Target, an HPt domain-containing protein from diatoms (Bacillariophyta): MSTQVIDWDEAMQQCGEDEEFLRELLGDLRDETNTQMAKMEEVIRNPTGSPFVELHRAAHVIKGAASNLMCSQLRDTALALESAATSAANAPDGATNPAVIDTVKAKFEELKNAVCLYNAHLTSLNV

Starting binder, a nanobody: QVQLVESGGGSVQPGGSLRLSCVVSGYTSSTYFIGWFRQVPGKGLEWVSGIKRKSGTTYYADSVKGRFTISQDNAKNTVYLQMNSLKPEDTAMYYCAALTYDGVLRGYYFYWGKGTQVTVSS

Predicted starting complex, target first:
Amino acid sequence: MSTQVIDWDEAMQQCGEDEEFLRELLGDLRDETNTQMAKMEEVIRNPTGSPFVELHRAAHVIKGAASNLMCSQLRDTALALESAATSAANAPDGATNPAVIDTVKAKFEELKNAVCLYNAHLTSLNV
Amino acid sequence: QVQLVESGGGSVQPGGSLRLSCVVSGYTSSTYFIGWFRQVPGKGLEWVSGIKRKSGTTYYADSVKGRFTISQDNAKNTVYLQMNSLKPEDTAMYYCAALTYDGVLRGYYFYWGKGTQVTVSS
Repeated sequence: MSTQVIDWDEAMQQCGEDEEFLRELLGDLRDETNTQMAKMEEVIRNPTGSPFVELHRAAHVIKGAASNLMCSQLRDTALALESAATSAANAPDGATNPAVIDTVKAKFEELKNAVCLYNAHLTSLNV
Repeated sequence: QVQLVESGGGSVQPGGSLRLSCVVSGYTSSTYFIGWFRQVPGKGLEWVSGIKRKSGTTYYADSVKGRFTISQDNAKNTVYLQMNSLKPEDTAMYYCAALTYDGVLRGYYFYWGKGTQVTVSS
């Protein structure tokens, strides 16, 4: 029914109540998130090497950056994908098990939704 | 709490038009952005358009720019999405959502309607 984008009061506190600085950091998070999403889209479309490890690494970057800016949906969906990718990488049959692959893809779609909402919020802020 | 109800979906042929409505109740001074999103089954959410309630400033995704127009009638607490030159790839469930600050929960939240289906096919 509702989805939190950011704990604004806490983010402002962490930025010393400097809204222009917070706006700059939010734009940096958007740019980093979009970069990592593009990497993950390519890994999913054309998996080579260790795709679950690559998904884990990209999700880890988003999770850390979102945590620093109190963006709970980005953090939580990135954590869920990171965890699913780690489990898949450690599973004996993960790379060929459709249920494992589908779980990772579902978590990626949840993260994409979070990114969509985050980007819409930044649009409303003219960032 | 903000509540949103979409209507106006339906089936049309390519090149046709539809007008979606989103009636918003529980408007507050902190409800400042209303957006349209869409979702195809099995795919992620896509942002389509948004409007700032107080300034009237409008925003569009590149995929719909020039074809869709968002507007509002504040007397009716309603946001519209006029969709022209519709294409099969516009087929989706369309949701309106309100971005608002919630002082009790300490943050910005999107509140969602249940959606209205748009189908563009021959």

The site spans the target's N-terminal segment, including the V5–D7 strand and the helix beginning at W8, and a helical face running from E109 to S124. The binder's CDR3 lies along the strand, while framework residues F37, L45 and W47 cover the helical face. Numbering is sequential along each chain, not by an antibody scheme. All structures and binding outcomes here are computed, not measured.

The first mutant carries F33->I in CDR1, where the phenylalanine rests against target S124. In terms of predicted binding, it is a large step backward from the starting design. No reliable pose emerges, so the cause is uncertain, though a branched side chain may be a poor substitute for the flat ring.

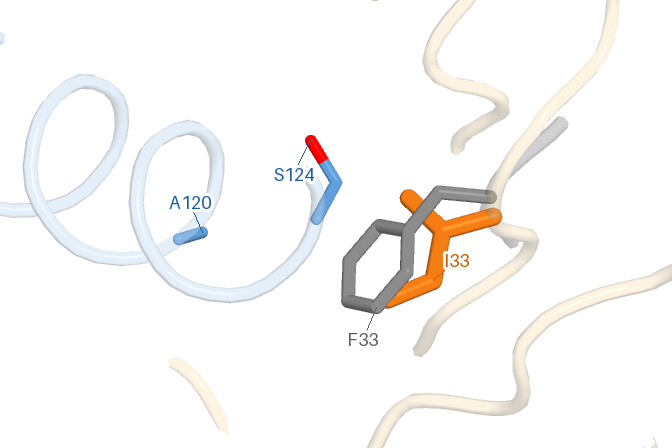
F33->I near target A120 and S124, with the old side chain in gray, the new one in orange and target residues in blue. The close-ups each come from a single predicted structure, whose polar contacts are dashed; the text follows the consensus of the predictions, so the two can differ.

Binder Y108, in CDR3, pairs its backbone with target V5 and I6 and lays its ring against I6, W8 and H121. Introducing Y108->T raises the predicted affinity, and this mutant becomes the working design. Threonine keeps the pairing and the packing on W8 and H121, and adds hydrogen bonds to H121 and the I6 backbone. Binder R106 also gains a salt bridge to target E10. A short side chain probably holds its hydroxyl within reach of partners that tyrosine overshoots.

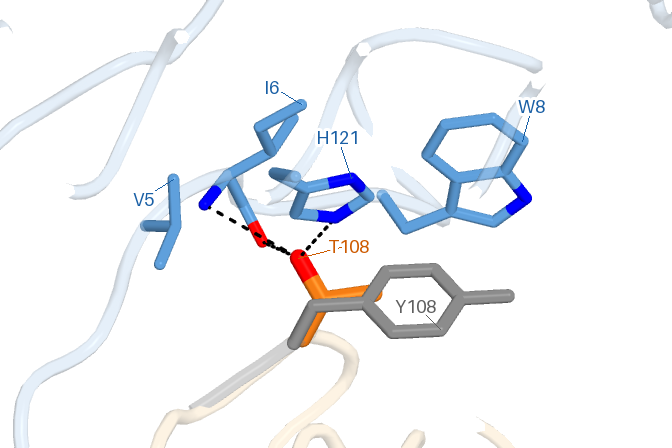
Y108->T with target V5, I6, W8 and H121.

Y101->F removes the hydroxyl from a CDR3 tyrosine that contacts target W8 and D9 and hydrogen-bonds to D9. The mutation greatly weakens modelled binding. Phenylalanine retains only the W8 contact, suggesting that the bond to the aspartate matters.

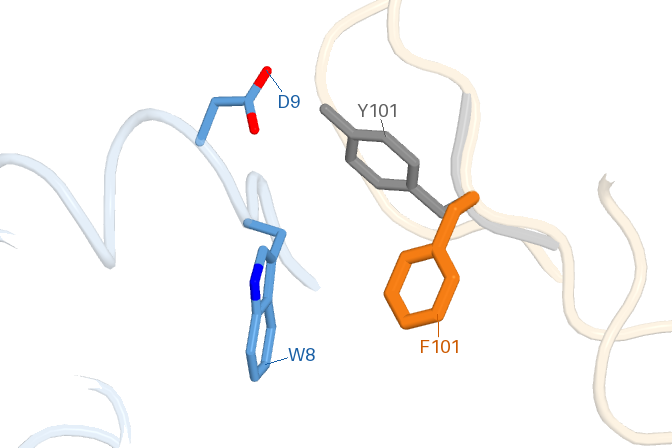
Y101->F with target W8 and D9.

The next mutant combines Y32->E, F110->Y and Y111->F. Binder Y32 only grazes target H121 and S124, and Y111 lies against S2. F110 pairs its backbone with target T3 and packs against V5, L117 and A120. Together the mutations strengthen the predicted interaction, and all three enter the working design. E32 makes no lasting contact, and F111 stays on S2. Y110 leaves A120 but keeps the other contacts and hydrogen-bonds to the backbone at L117 and H121. Its hydroxyl is a plausible source of the gain, but no mutation is tested alone.

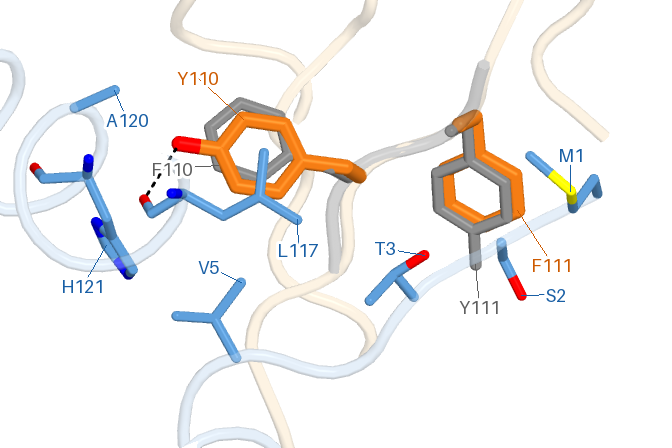
F110->Y and Y111->F with target M1, S2, T3, V5, L117, A120 and H121.

Y101->K puts a positive charge in place of the tyrosine that touches target W8 and D9. Computed binding suffers badly. Lysine forms a salt bridge with D9 but abandons W8, and binder T108 loses its hydrogen bonds to H121 and the I6 backbone. Charge pairing apparently cannot replace a ring that both packs and hydrogen-bonds.

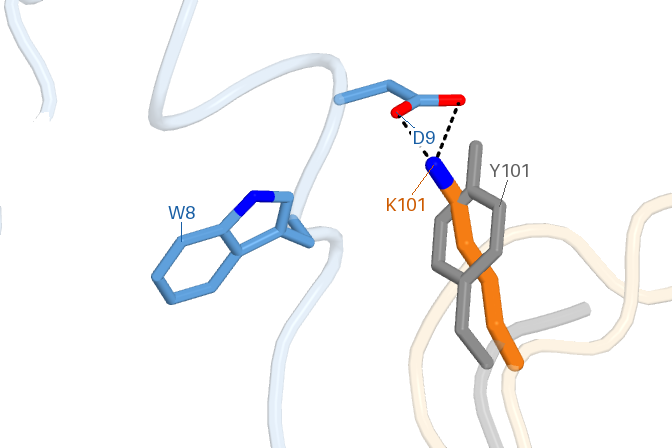
Y101->K with target W8 and D9.

Binder G103, in CDR3, only brushes target D9. When G103->S is applied, binding is expected to strengthen, and the serine joins the working design. It has no stable target contact, while binder Y109 gains packing on S2 and Y110 loses its backbone pairing with T3. These shifts do not explain the gain, although serine may restrict a loop that glycine leaves flexible.

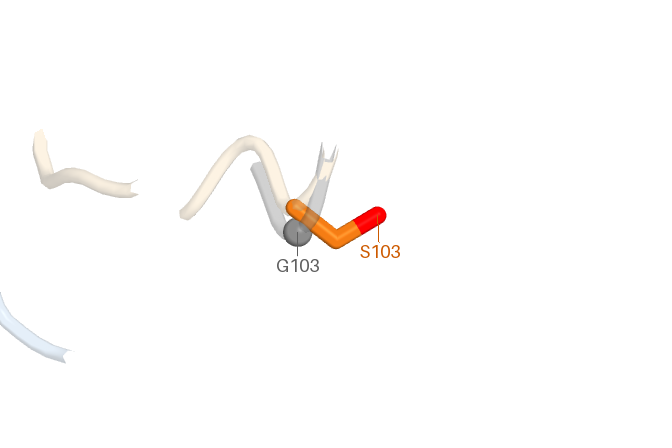
G103->S, with no target residue close enough to be drawn.

T108->F replaces the threonine that hydrogen-bonds to target H121 and the I6 backbone. For predicted binding, this is a major setback. Phenylalanine keeps the strand pairing and packs against W8 and H121, but forms neither of those bonds. Backbone bonds gained from binder Y110 to T3 and from W112 to M1 evidently do not compensate.

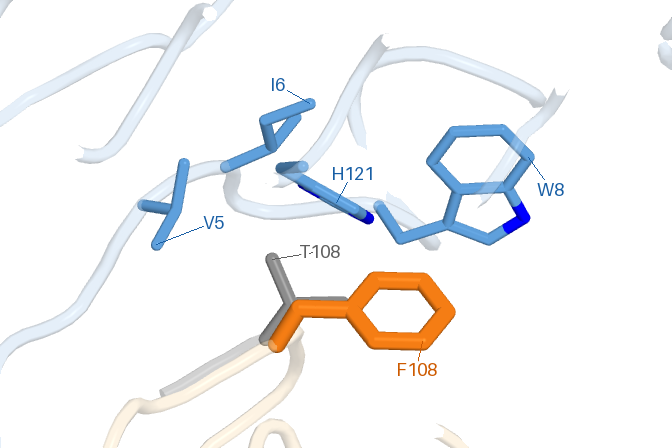
T108->F with target V5, I6, W8 and H121.

Binder Y59, in CDR2, leans on target T123 and hydrogen-bonds to N126. Introducing Y59->L lowers the predicted affinity. Leucine preserves the T123 contact but cannot bond to N126. Binder K52 takes up that partner amid other small shifts, yet the tyrosine's reach and hydroxyl seem to serve this edge better.

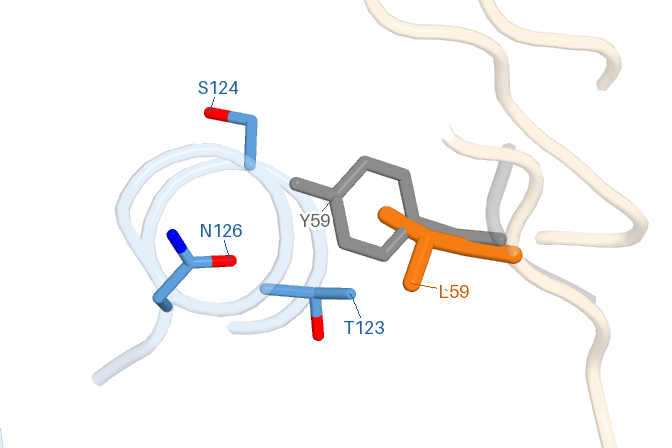
Y59->L with target T123, S124 and N126.

F33->H exchanges the ring resting on target S124 for a smaller, polar one. The mutation sharply weakens modelled binding. Histidine still touches S124, but binder L45 loses contact with C116, W47 with T123, and R106 with E10. Given the isoleucine result, phenylalanine may help seat the binder as a whole.

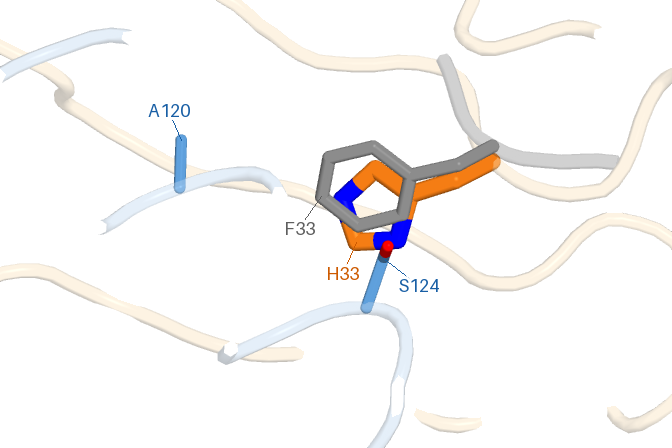
F33->H with target A120 and S124.

T108->Y restores the starting residue in place of the threonine bonded to target H121 and I6. It leaves the predicted interaction much weaker than in the working design. Tyrosine pairs with the strand and covers I6, W8 and H121, but lacks threonine's additional hydrogen bonds. Both aromatic residues thus suggest that well-placed polar contacts count for more than bulk here.

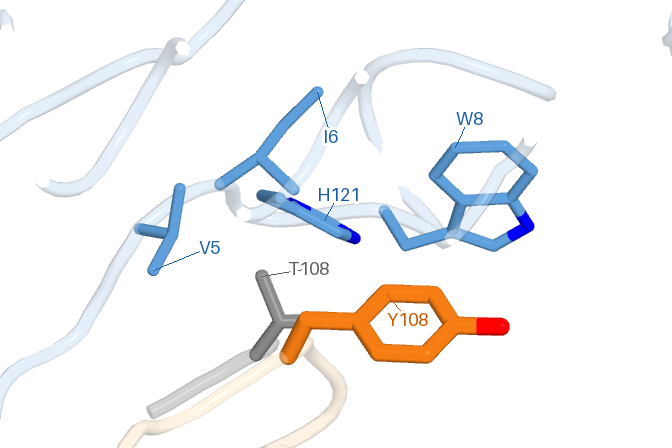
T108->Y with target V5, I6, W8 and H121.

Y101->F is applied again, now to the updated working design, where the tyrosine still contacts target W8 and D9. Computed binding again drops steeply. The ring touches only W8, and binder R106 trades its salt bridges with D7 and E10 for one with D9. The repeat supports a role for the hydroxyl in both backgrounds.

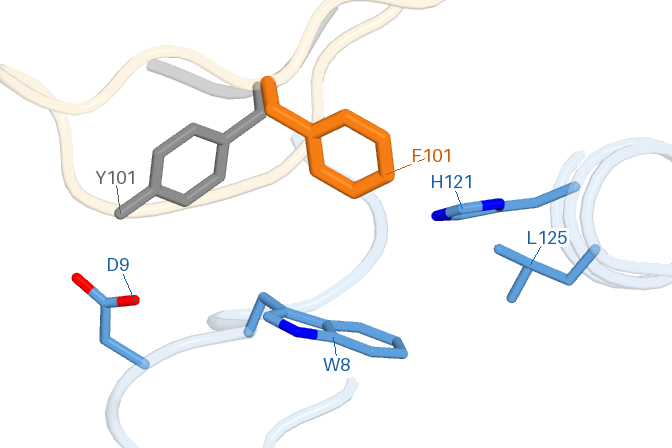
Y101->F with target W8, D9, H121 and L125.

Binder Y109 lies across target S2, T3 and Q4 and hydrogen-bonds to Q4. With Y109->V, binding is expected to stay about the same, and the working design keeps tyrosine. Valine holds S2 and Q4 without the hydrogen bond, while binder R106 gives up E10 and gains contacts with D9. The ring appears dispensable, or its loss is offset elsewhere.

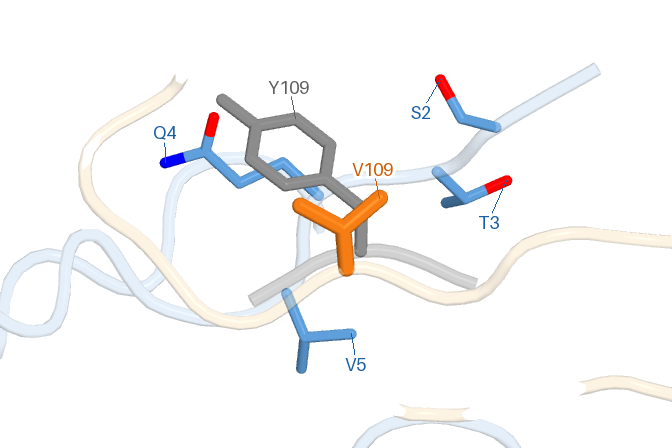
Y109->V with target S2, T3, Q4 and V5.

Y110->N shortens a residue that packs against target V5 and L117 and bonds to the backbone at L117 and H121. In terms of predicted binding, it falls far behind the working design. No dependable pose is found. Asparagine is probably too small and polar to bridge the hydrophobic side chains of strand and helix.

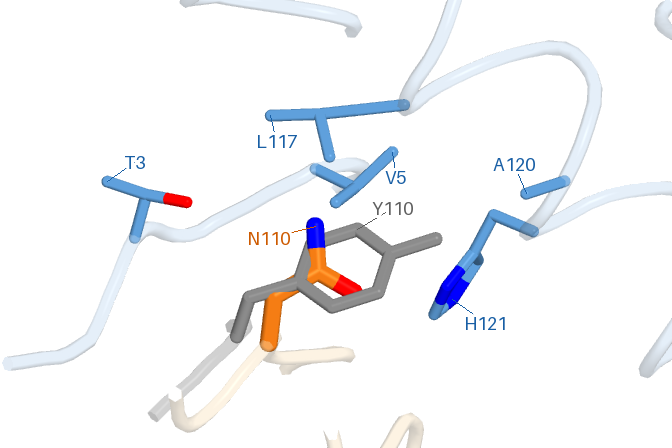
Y110->N with target T3, V5, L117, A120 and H121.

Another mutant combines L105->F, Y109->N and Y110->L. The backbone of binder L105 bonds to target Q4, Y109 covers S2 through Q4, and Y110 spans V5 and L117. The combination greatly lowers the predicted affinity and leaves the pose unresolved. Loss of the Y110 ring would fit the asparagine result at that position, but the three effects cannot be separated.

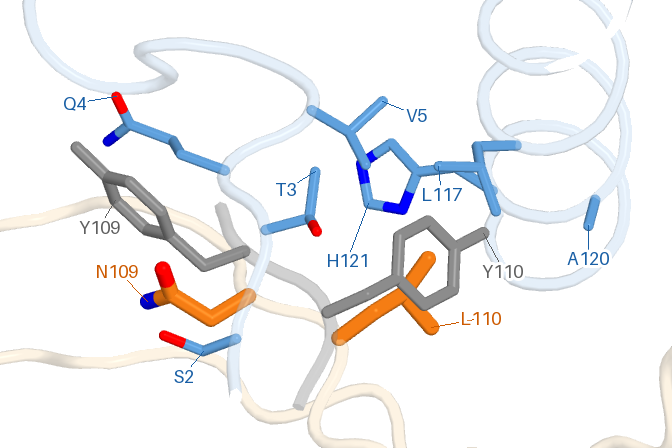
Y109->N and Y110->L with target S2, T3, Q4, V5, L117, A120 and H121.

S103->D adds a negative charge at a binder position with no persistent target contact. It weakens modelled binding severely. Aspartate makes no stable contact either, but binder R106 moves from D7 and E10 to D9, and L45 loses C116. The charge may disturb the loop near this acidic patch, which neutral serine would not.

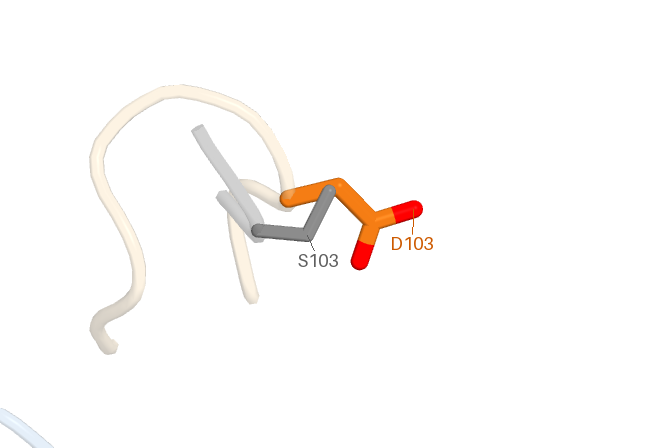
S103->D, with no target residue close enough to be drawn.

Y101->V places a small, branched residue where tyrosine engages target W8 and D9. The predicted interaction is far weaker. Valine holds neither partner, presumably because it is too short. Like phenylalanine and lysine, it cannot supply both ring packing and a bond to D9.

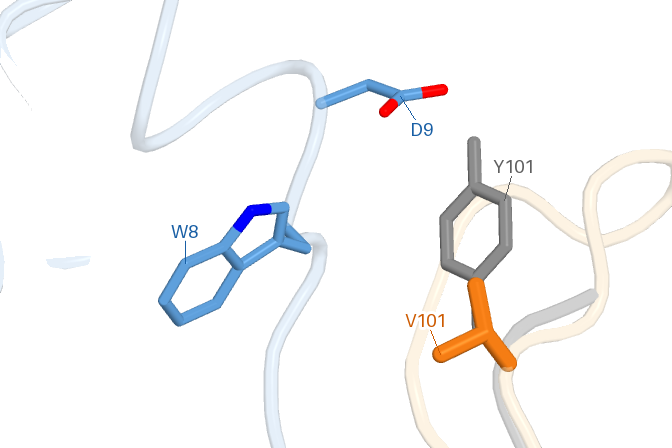
Y101->V with target W8 and D9.

The best design overall carries Y32->E, G103->S, Y108->T, F110->Y and Y111->F. Its predicted binding is far better than that of the starting design, and its interface is modelled with confidence.

Final sequence: QVQLVESGGGSVQPGGSLRLSCVVSGYTSSTEFIGWFRQVPGKGLEWVSGIKRKSGTTYYADSVKGRFTISQDNAKNTVYLQMNSLKPEDTAMYYCAALTYDSVLRGTYYFWGKGTQVTVSS

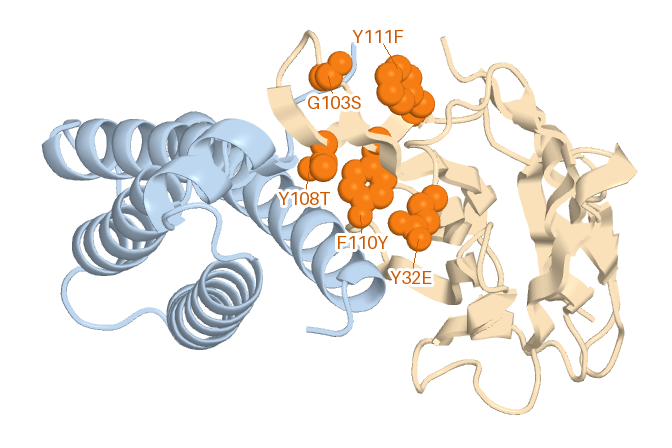
The final complex, with the target in pale blue, the binder in pale orange and side chains that differ from the start as orange spheres.

Against this target, the predictions favor a CDR3 that pairs with the V5–I6 backbone and places hydroxyl groups precisely. That means a small threonine at binder position 108 for target I6 and H121, a tyrosine at 101 for W8 and D9, and a tyrosine at 110 between V5 and L117. On the helical face they favor F33 against S124 and Y59 reaching N126. The hydrophobic framework contacts and the R106 salt bridges to D7 and E10 accompany the best design but are not tested directly. Position 103 does best with neutral serine, and 109 tolerates valine. The predictions argue against aromatic bulk at 108, aspartate at 103, smaller residues at 33, 59 or 110, and giving up either the ring or the hydroxyl at 101.